# Changing a minibinder against a DUF86 protein

The target is a bacterial DUF86 domain-containing protein: MNKQEVITYKLQPALVECEQHQRRLHSAWVEAKDFSYWTSDAQELNDDQVRTLDQLLFRFGKLQDAIGSRLLPATLQLVEEWQEHEPFLDKLNRAEKLGMLPSAQQWQMLRELRNQTAHEYPDQPERVKANLRRLLEQVPILEAAYRQLEDWARERIRTK

The starting design is a 64-residue helical minibinder: VTFDRLRYLASQAAQSPNPEVREGGEDQFDVISFVEFNIDDPGVQRGLMRAILAVLLRLLRRDQ

A model of the two together, with the target as the first chain:
């Protein structure tokens, strides 16, 4: 696949997809960060709050998956740094060295947090709340990683 | 047709000035990813094959 085909069929569609996930993630985050749930003794969420947190978790996962599976690989392919058979951690380390991501280790920790937060602990409501709060605090970190990669990729599209 | 080409089409729709077309395109990213993730499931494969065959048989109607 030549450079223009990577831009047209891989990179631009990945940018459009990620922008959608980021927009919906940010909207849910803005609403959720002000819930009294975080600063009160309450261990219950009303139905609207549950829907907002479900959207937050869903779009966090979707944005991260779209970056890891589509946006980052397409960006590496654009600059001829994609090696299909190398481990994903090595791809992350290369992306960090090229300035595409702030930290390969941070990326992996964000994914582990998302996986832990998807687990339910119905007999441990304090643990559920702590995990959700940690996820909420990490949304700006994920969004910053996305913006850095997006800016990097768009700059390279301009210099085709 | 590849999943890359399906995402390209979804991205074109998602950039439409028509709000209904734009929302439809945006929703297709999730659909495409669901199919891609589940394409190796035999139950999903059988359902897709049956749906595709049904569409093809309708297109081959005798009064075309």

The site is mostly helical, spanning target Thr8 to Arg24 and Phe58 to Arg70. It mixes a nonpolar patch (Tyr9, Pro13, Val16) with acidic Glu17 and many basic residues.

All structures and outcomes here are computed, and none has been confirmed by experiment. Each candidate is compared with the parent sequence, the best design up to that point. Headings name binder residues.

## Leucine in place of Arg5, arginine in place of Asp30, glycine in place of Ser33

Problem: What follows from removing a charge in helix 1, while helix 2 has a charge reversed and gains a glycine?

Solution: Predicted binding is greatly reduced, with no reliable placement of the binder. In the parent, Arg5 rests on target Tyr9 and Asp30 pairs with target Arg59. Arginine at 30 would probably repel that partner, and glycine may loosen the helix.

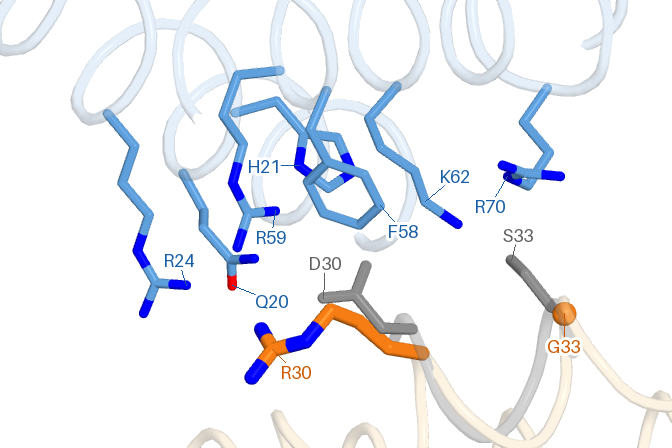
Arginine in place of Asp30 and glycine in place of Ser33, overlaid on the parent's pose near target Arg59 and Lys62, with old side chains gray, new ones orange and target residues blue. Dashes in these pictures mark polar contacts in a single prediction; the text follows the consensus of the predictions, so the two can differ.

## Tyrosine in place of Gln15, asparagine in place of Phe29, threonine in place of Asp30

Problem: How does the binder fare with another ring in helix 1 and two small polar residues in helix 2?

Solution: The modelled interaction gets much weaker, and the binder's position becomes uncertain. Gln15 and Phe29 both cover target Val16 in the parent. Asparagine is a poor nonpolar cover, and threonine cannot replace the salt bridge to target Arg59, so either may contribute.

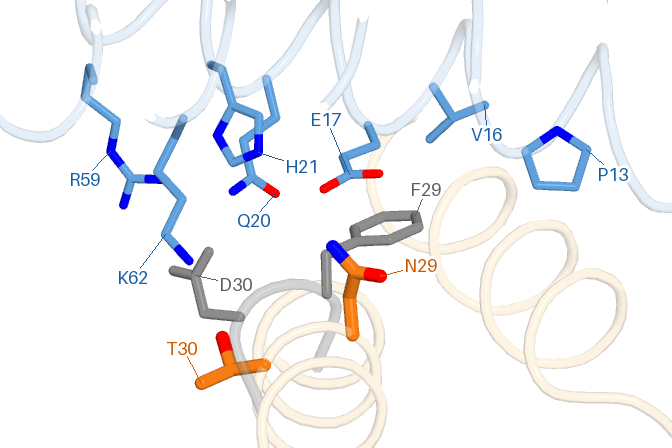
Threonine in place of Asp30 and asparagine in place of Phe29, overlaid on the parent's pose near target Val16 and Arg59.

## Alanine in place of Ser11, leucine in place of Phe29, alanine in place of Val31

Problem: What do three smaller side chains do across helices 1 and 2?

Solution: Predicted binding is improved, and this candidate becomes the parent sequence. Ala11 sits against target Pro13 and Val16 as serine did, plausibly suiting them better without a hydroxyl. Leu29 keeps target Glu17 but leaves Val16, and position 31 stays off the interface. The trio gains even though binder Asp27 loses its salt bridge to target Arg24.

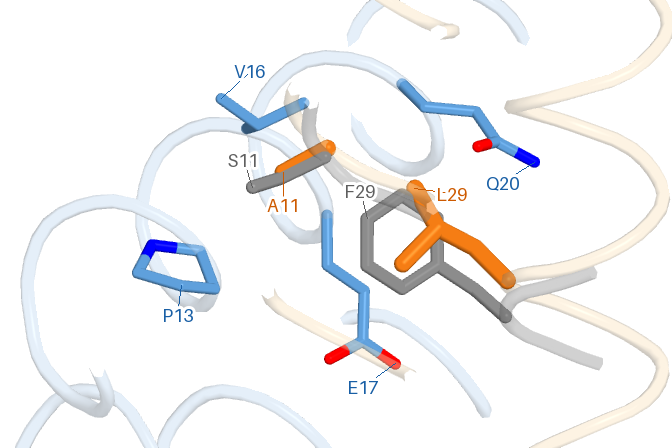
Leucine in place of Phe29 and alanine in place of Ser11, with target Pro13, Val16 and Glu17.

## Tyrosine in place of Arg7, aspartate in place of Phe37

Problem: What if helix 1 trades a charge for a ring, and helix 2 does the opposite?

Solution: Predicted binding is essentially unchanged, so the parent stays. Arg7 pairs with target Glu17 but lies near the like-charged target Arg70, to which Tyr7 hydrogen-bonds instead. Asp37 pairs with that arginine but approaches acidic target Asp65, while binder Ser33 gains a hydrogen bond to target Lys62. Gains and costs may cancel.

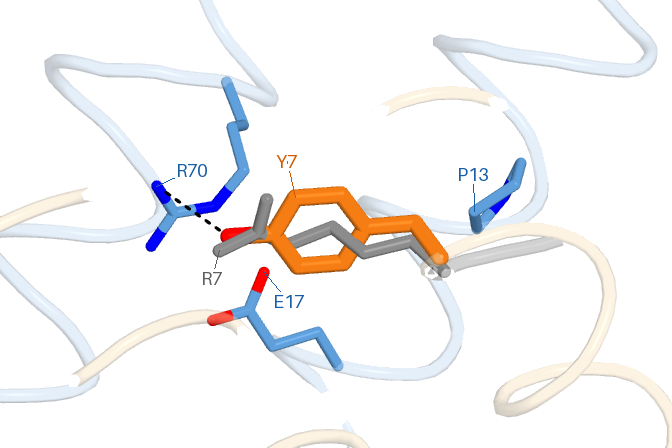
Tyrosine in place of Arg7, with target Glu17 and Arg70.

## Tyrosine in place of Arg7, aspartate in place of Phe37, glutamate in place of Ala54

Problem: Does an acid in helix 3 alter the picture for the same pair?

Solution: The set is predicted to be neutral and is not kept. Position 54 stays clear of the target and seems to matter little. Tyr7 and Ser33 form the same hydrogen bonds, but Asp37 only grazes target Arg70, and binder Leu29 leaves target Glu17.

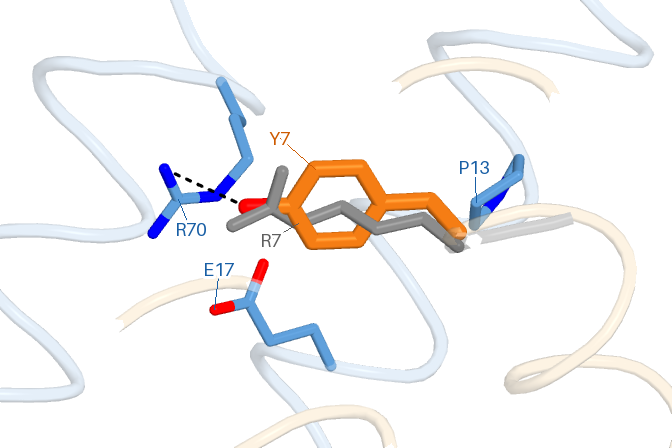
Tyrosine in place of Arg7, beside target Pro13, Glu17 and Arg70.

## Glutamate in place of Asp4, threonine in place of Arg7

Problem: How does helix 1 respond to a longer acid and a short, neutral side chain?

Solution: The pair is predicted to destabilize the complex severely, leaving no dependable pose. Asp4 forms a salt bridge with target Lys10, whose geometry glutamate may disturb. Threonine gives up the bridge to target Glu17 and is probably too short to lie along target Arg70.

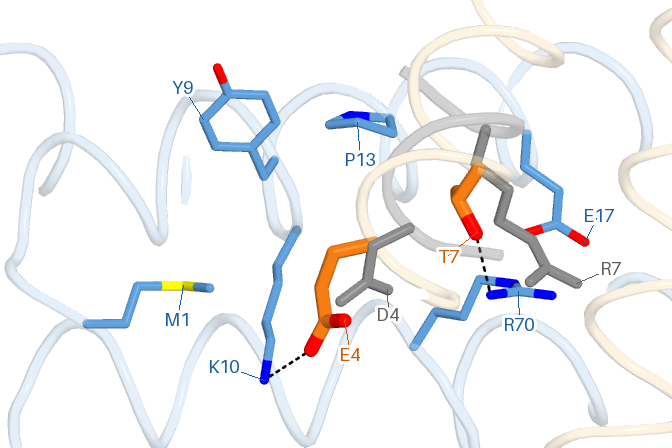
Glutamate in place of Asp4 and threonine in place of Arg7, with target Lys10, Glu17 and Arg70.

## Leucine in place of Ala14, aspartate in place of Gln15

Problem: What do added bulk and charge do late in helix 1?

Solution: They are predicted to weaken binding sharply, and no trustworthy arrangement emerges. In the parent, Ala14 brushes target Val16 and Gln15 leans on it. Aspartate would put a charge against that nonpolar surface, and leucine might crowd it.

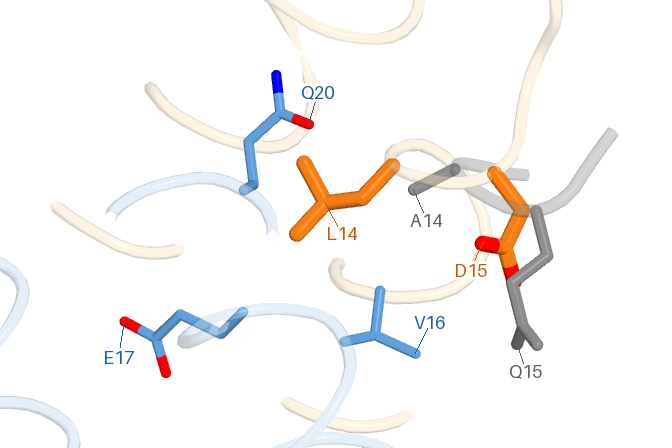
Leucine in place of Ala14 and aspartate in place of Gln15, with target Val16 and Glu17.

## Tyrosine in place of Arg7, arginine in place of Gln45

Problem: What happens when the helix 1 tyrosine accompanies a positive charge in helix 3?

Solution: The modelled interaction gets stronger, and both changes enter the parent sequence. Tyr7 again replaces a like-charge encounter with a hydrogen bond to target Arg70. Binder Tyr8, Ser33 and Phe37 pick up target Pro13, Lys62 and Ser69 respectively, while Arg5 leaves target Tyr9. Arg45 has no lasting contact, yet tyrosine is neutral alongside Asp37 in the earlier candidates, so neither change earns sole credit.

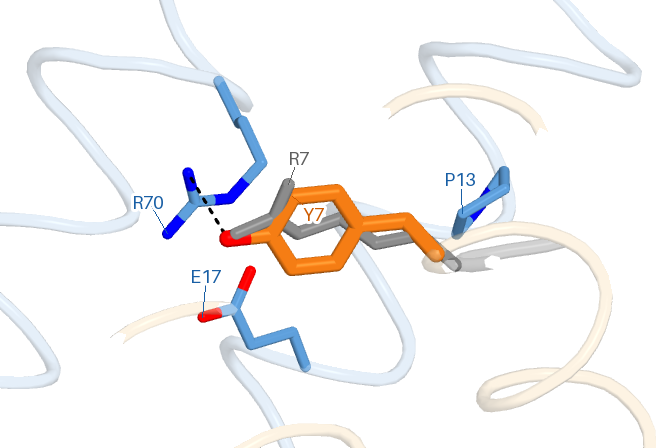
Tyrosine in place of Arg7, shown with target Glu17 and Arg70.

## Glutamate in place of Arg5, glutamate in place of Ser33

Problem: Does this largely basic site welcome another acid on each of helices 1 and 2?

Solution: Predicted binding is greatly reduced. Glu33 turns the hydrogen bond with target Lys62 into a salt bridge, but also approaches target Glu17, where repulsion may outweigh the gain. Position 5 is out of contact before and after, and binder Tyr8 loses target Pro13.

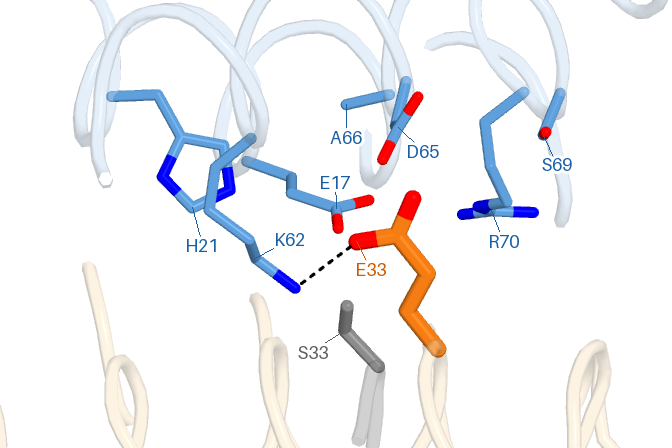
Glutamate in place of Ser33, with target Glu17 and Lys62.

## Isoleucine in place of Leu29, tyrosine in place of Phe37

Problem: How much do two conservative changes in helix 2 matter?

Solution: They are predicted to be strongly deleterious. Position 29 moves from target Glu17 to Arg70, and position 37 from target Asp65 and Ser69 to Pro73 and Trp82. These new partners suggest that the helix sits differently.

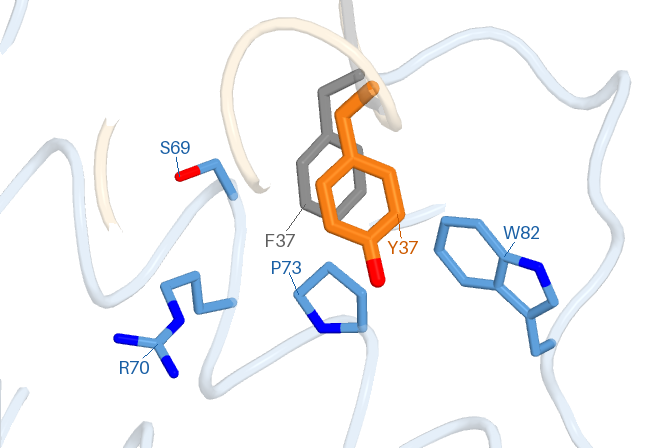
Tyrosine in place of Phe37, with the old binder overlaid on the new pose near target Pro73 and Trp82.

## Tyrosine in place of Phe34, tyrosine in place of Phe37

Problem: What does a hydroxyl on each of two helix 2 rings do?

Solution: The modelled interaction gets far weaker. Position 34 loses its faint contact with target Lys62. Tyr37 keeps target Ser69 but again trades Asp65 for Pro73 and Trp82, which makes it a suspect, though it is never tested alone.

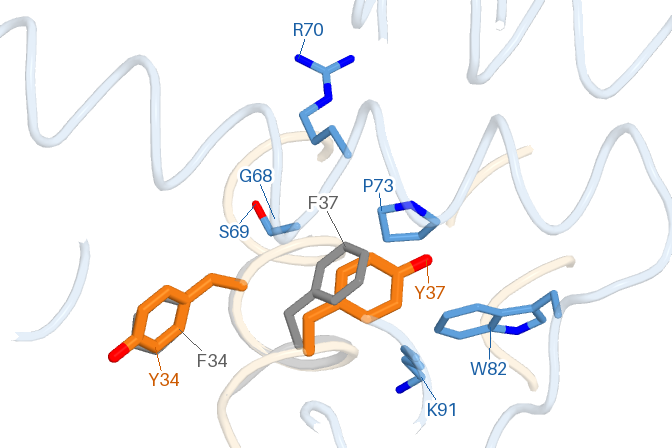
Tyrosine in place of both Phe34 and Phe37, with the old binder overlaid on the new pose near target Ser69, Pro73 and Trp82.

## Phenylalanine in place of Tyr7, leucine in place of Tyr8, histidine in place of Glu26

Problem: What if helix 1 sheds two hydroxyls and helix 2 an acid?

Solution: This is predicted to destabilize the complex greatly. The binder shifts, and Phe7, unable to hydrogen-bond to target Arg70, lies on target Glu17 and His21. Leu8 keeps target Pro13 but loses Thr8 and Tyr9. His26 abandons the salt bridges to target Arg23 and Arg24, and those of binder Asp4 and Asp30 also break.

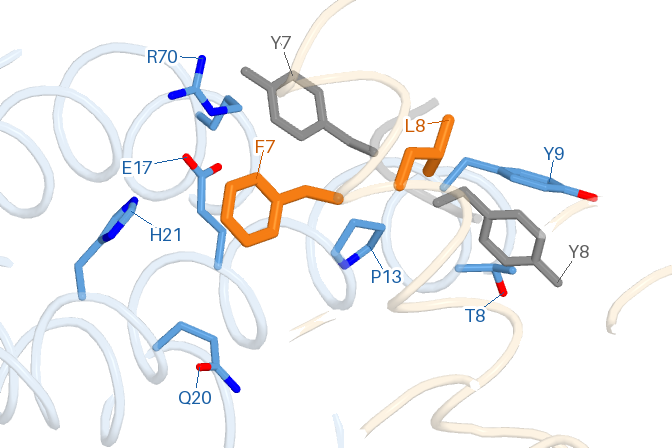
Phenylalanine in place of Tyr7 and leucine in place of Tyr8, with target Tyr9, Pro13, Glu17 and Arg70.

## Tryptophan in place of Tyr8, leucine in place of Ala14, methionine in place of Leu29

Problem: How do larger or longer nonpolar side chains fare in helices 1 and 2?

Solution: Predicted binding is much reduced. Trp8 and Met29 keep their predecessors' partners, and Leu14 now presses on target Val16. However, binder Glu26 loses target Arg23, and Asp30 exchanges target Gln20 and Arg59 for Lys62. The bulk may push these acids out of position.

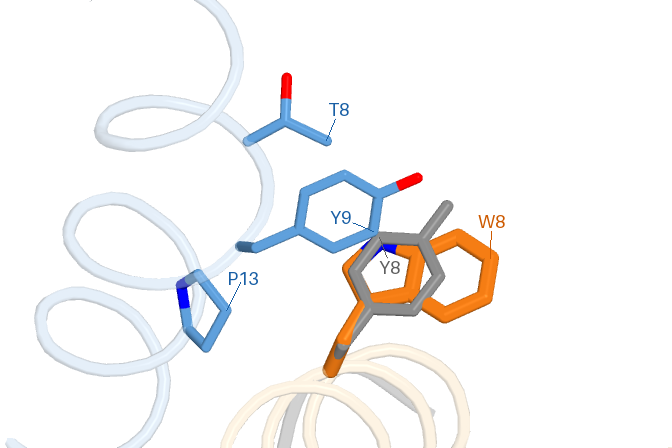
Tryptophan in place of Tyr8, with target Thr8, Tyr9 and Pro13.

## Leucine in place of Glu26, isoleucine in place of Leu29, asparagine in place of Asp30

Problem: What follows from neutralizing two helix 2 acids and moving a side-chain branch between them?

Solution: The changes are predicted to weaken binding drastically, with no credible docking. Neutral residues cannot form the parent's salt bridges to target Arg23, Arg24 and Arg59. That is the likely cause, although isoleucine may also disturb packing against target Glu17.

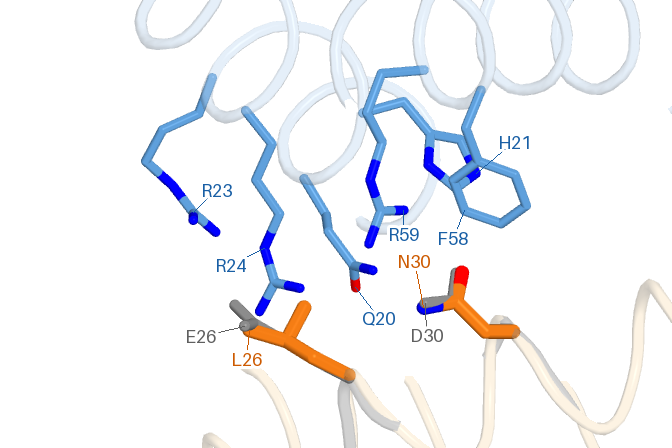
Asparagine in place of Asp30 and leucine in place of Glu26, overlaid on the parent's pose near target Arg23, Arg24 and Arg59.

## Tryptophan in place of Ala11, tyrosine in place of Glu36

Problem: What does another aromatic ring on each of helices 1 and 2 bring?

Solution: The pair is predicted to be highly deleterious, and the binder cannot be placed reliably. Ala11 fits against target Pro13 and Val16, probably leaving no room for tryptophan. Tyrosine also removes an acid lying at the edge of target Arg70.

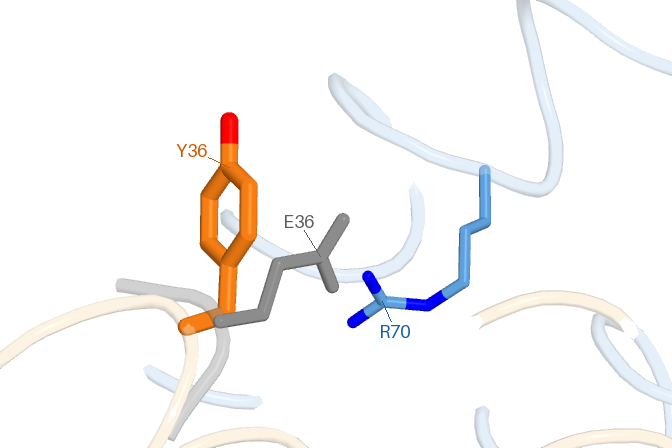
Tyrosine in place of Glu36, overlaid on the parent's pose near target Arg70.

## Aspartate in place of Phe37, serine in place of Asp63

Problem: What if helix 2 gains an acid and helix 3 loses one?

Solution: The pair is predicted to strengthen binding and is carried forward. Asp37 gives up packing against target Asp65 and Ser69 and only skims target Arg70. Position 63 remains away from the target, and binder Tyr8 loses target Pro13. These contacts do not explain the gain.

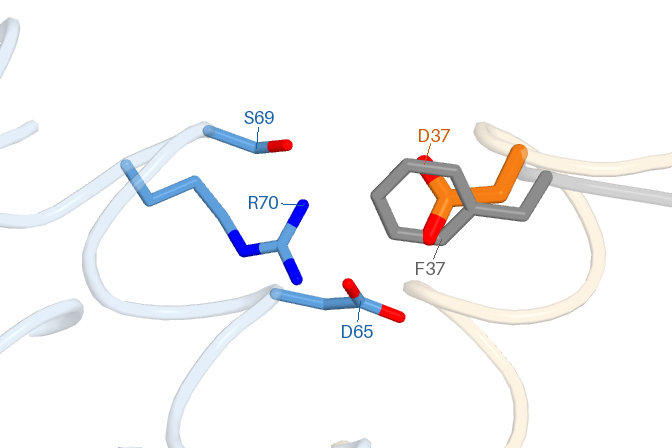
Aspartate in place of Phe37, with target Asp65, Ser69 and Arg70.

## What the predictions favor

The best design overall is this last candidate: VTFDRLYYLAAQAAQSPNPEVREGGEDQLDAISFVEDNIDDPGVRRGLMRAILAVLLRLLRRSQ

It carries Tyr7, Ala11, Leu29, Ala31, Asp37, Arg45 and Ser63. Its interface is modelled with confidence, and its predicted binding is far stronger than the starting design's.

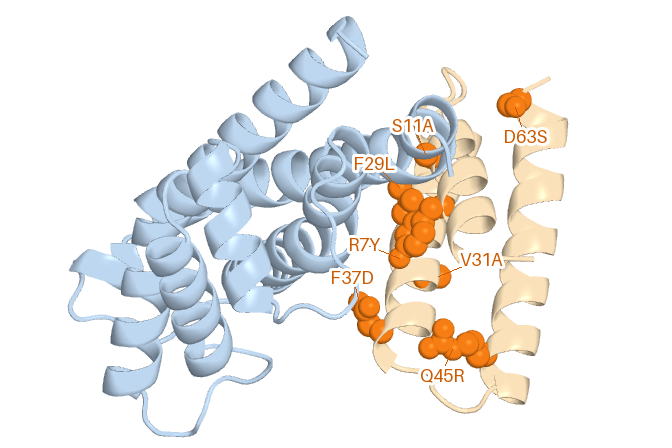
The final complex, with the target pale blue, the binder pale orange and side chains that differ from the start as orange spheres.

The predictions favor well-placed binder acids: Asp4 for target Lys10, Glu26 for target Arg23 and Arg24, Asp30 for target Arg59 and Gln20, and Glu36 for target Arg70. Neutral hydrogen-bonding groups suit binder positions 7 and 33, with tyrosine meeting target Arg70 and serine meeting target Lys62.

For packing, they favor Tyr8 over target Thr8 and Tyr9, a small Ala11 against target Pro13 and Val16, Gln15 on that same valine, and Leu29 along target Glu17.

They disfavor candidates that remove the acids at binder positions 26 and 30, add bulk at 11 or 14, or place an acid at 15 or 33, isoleucine at 29 or tyrosine at 37. Since changes always come in groups, these preferences remain inferences.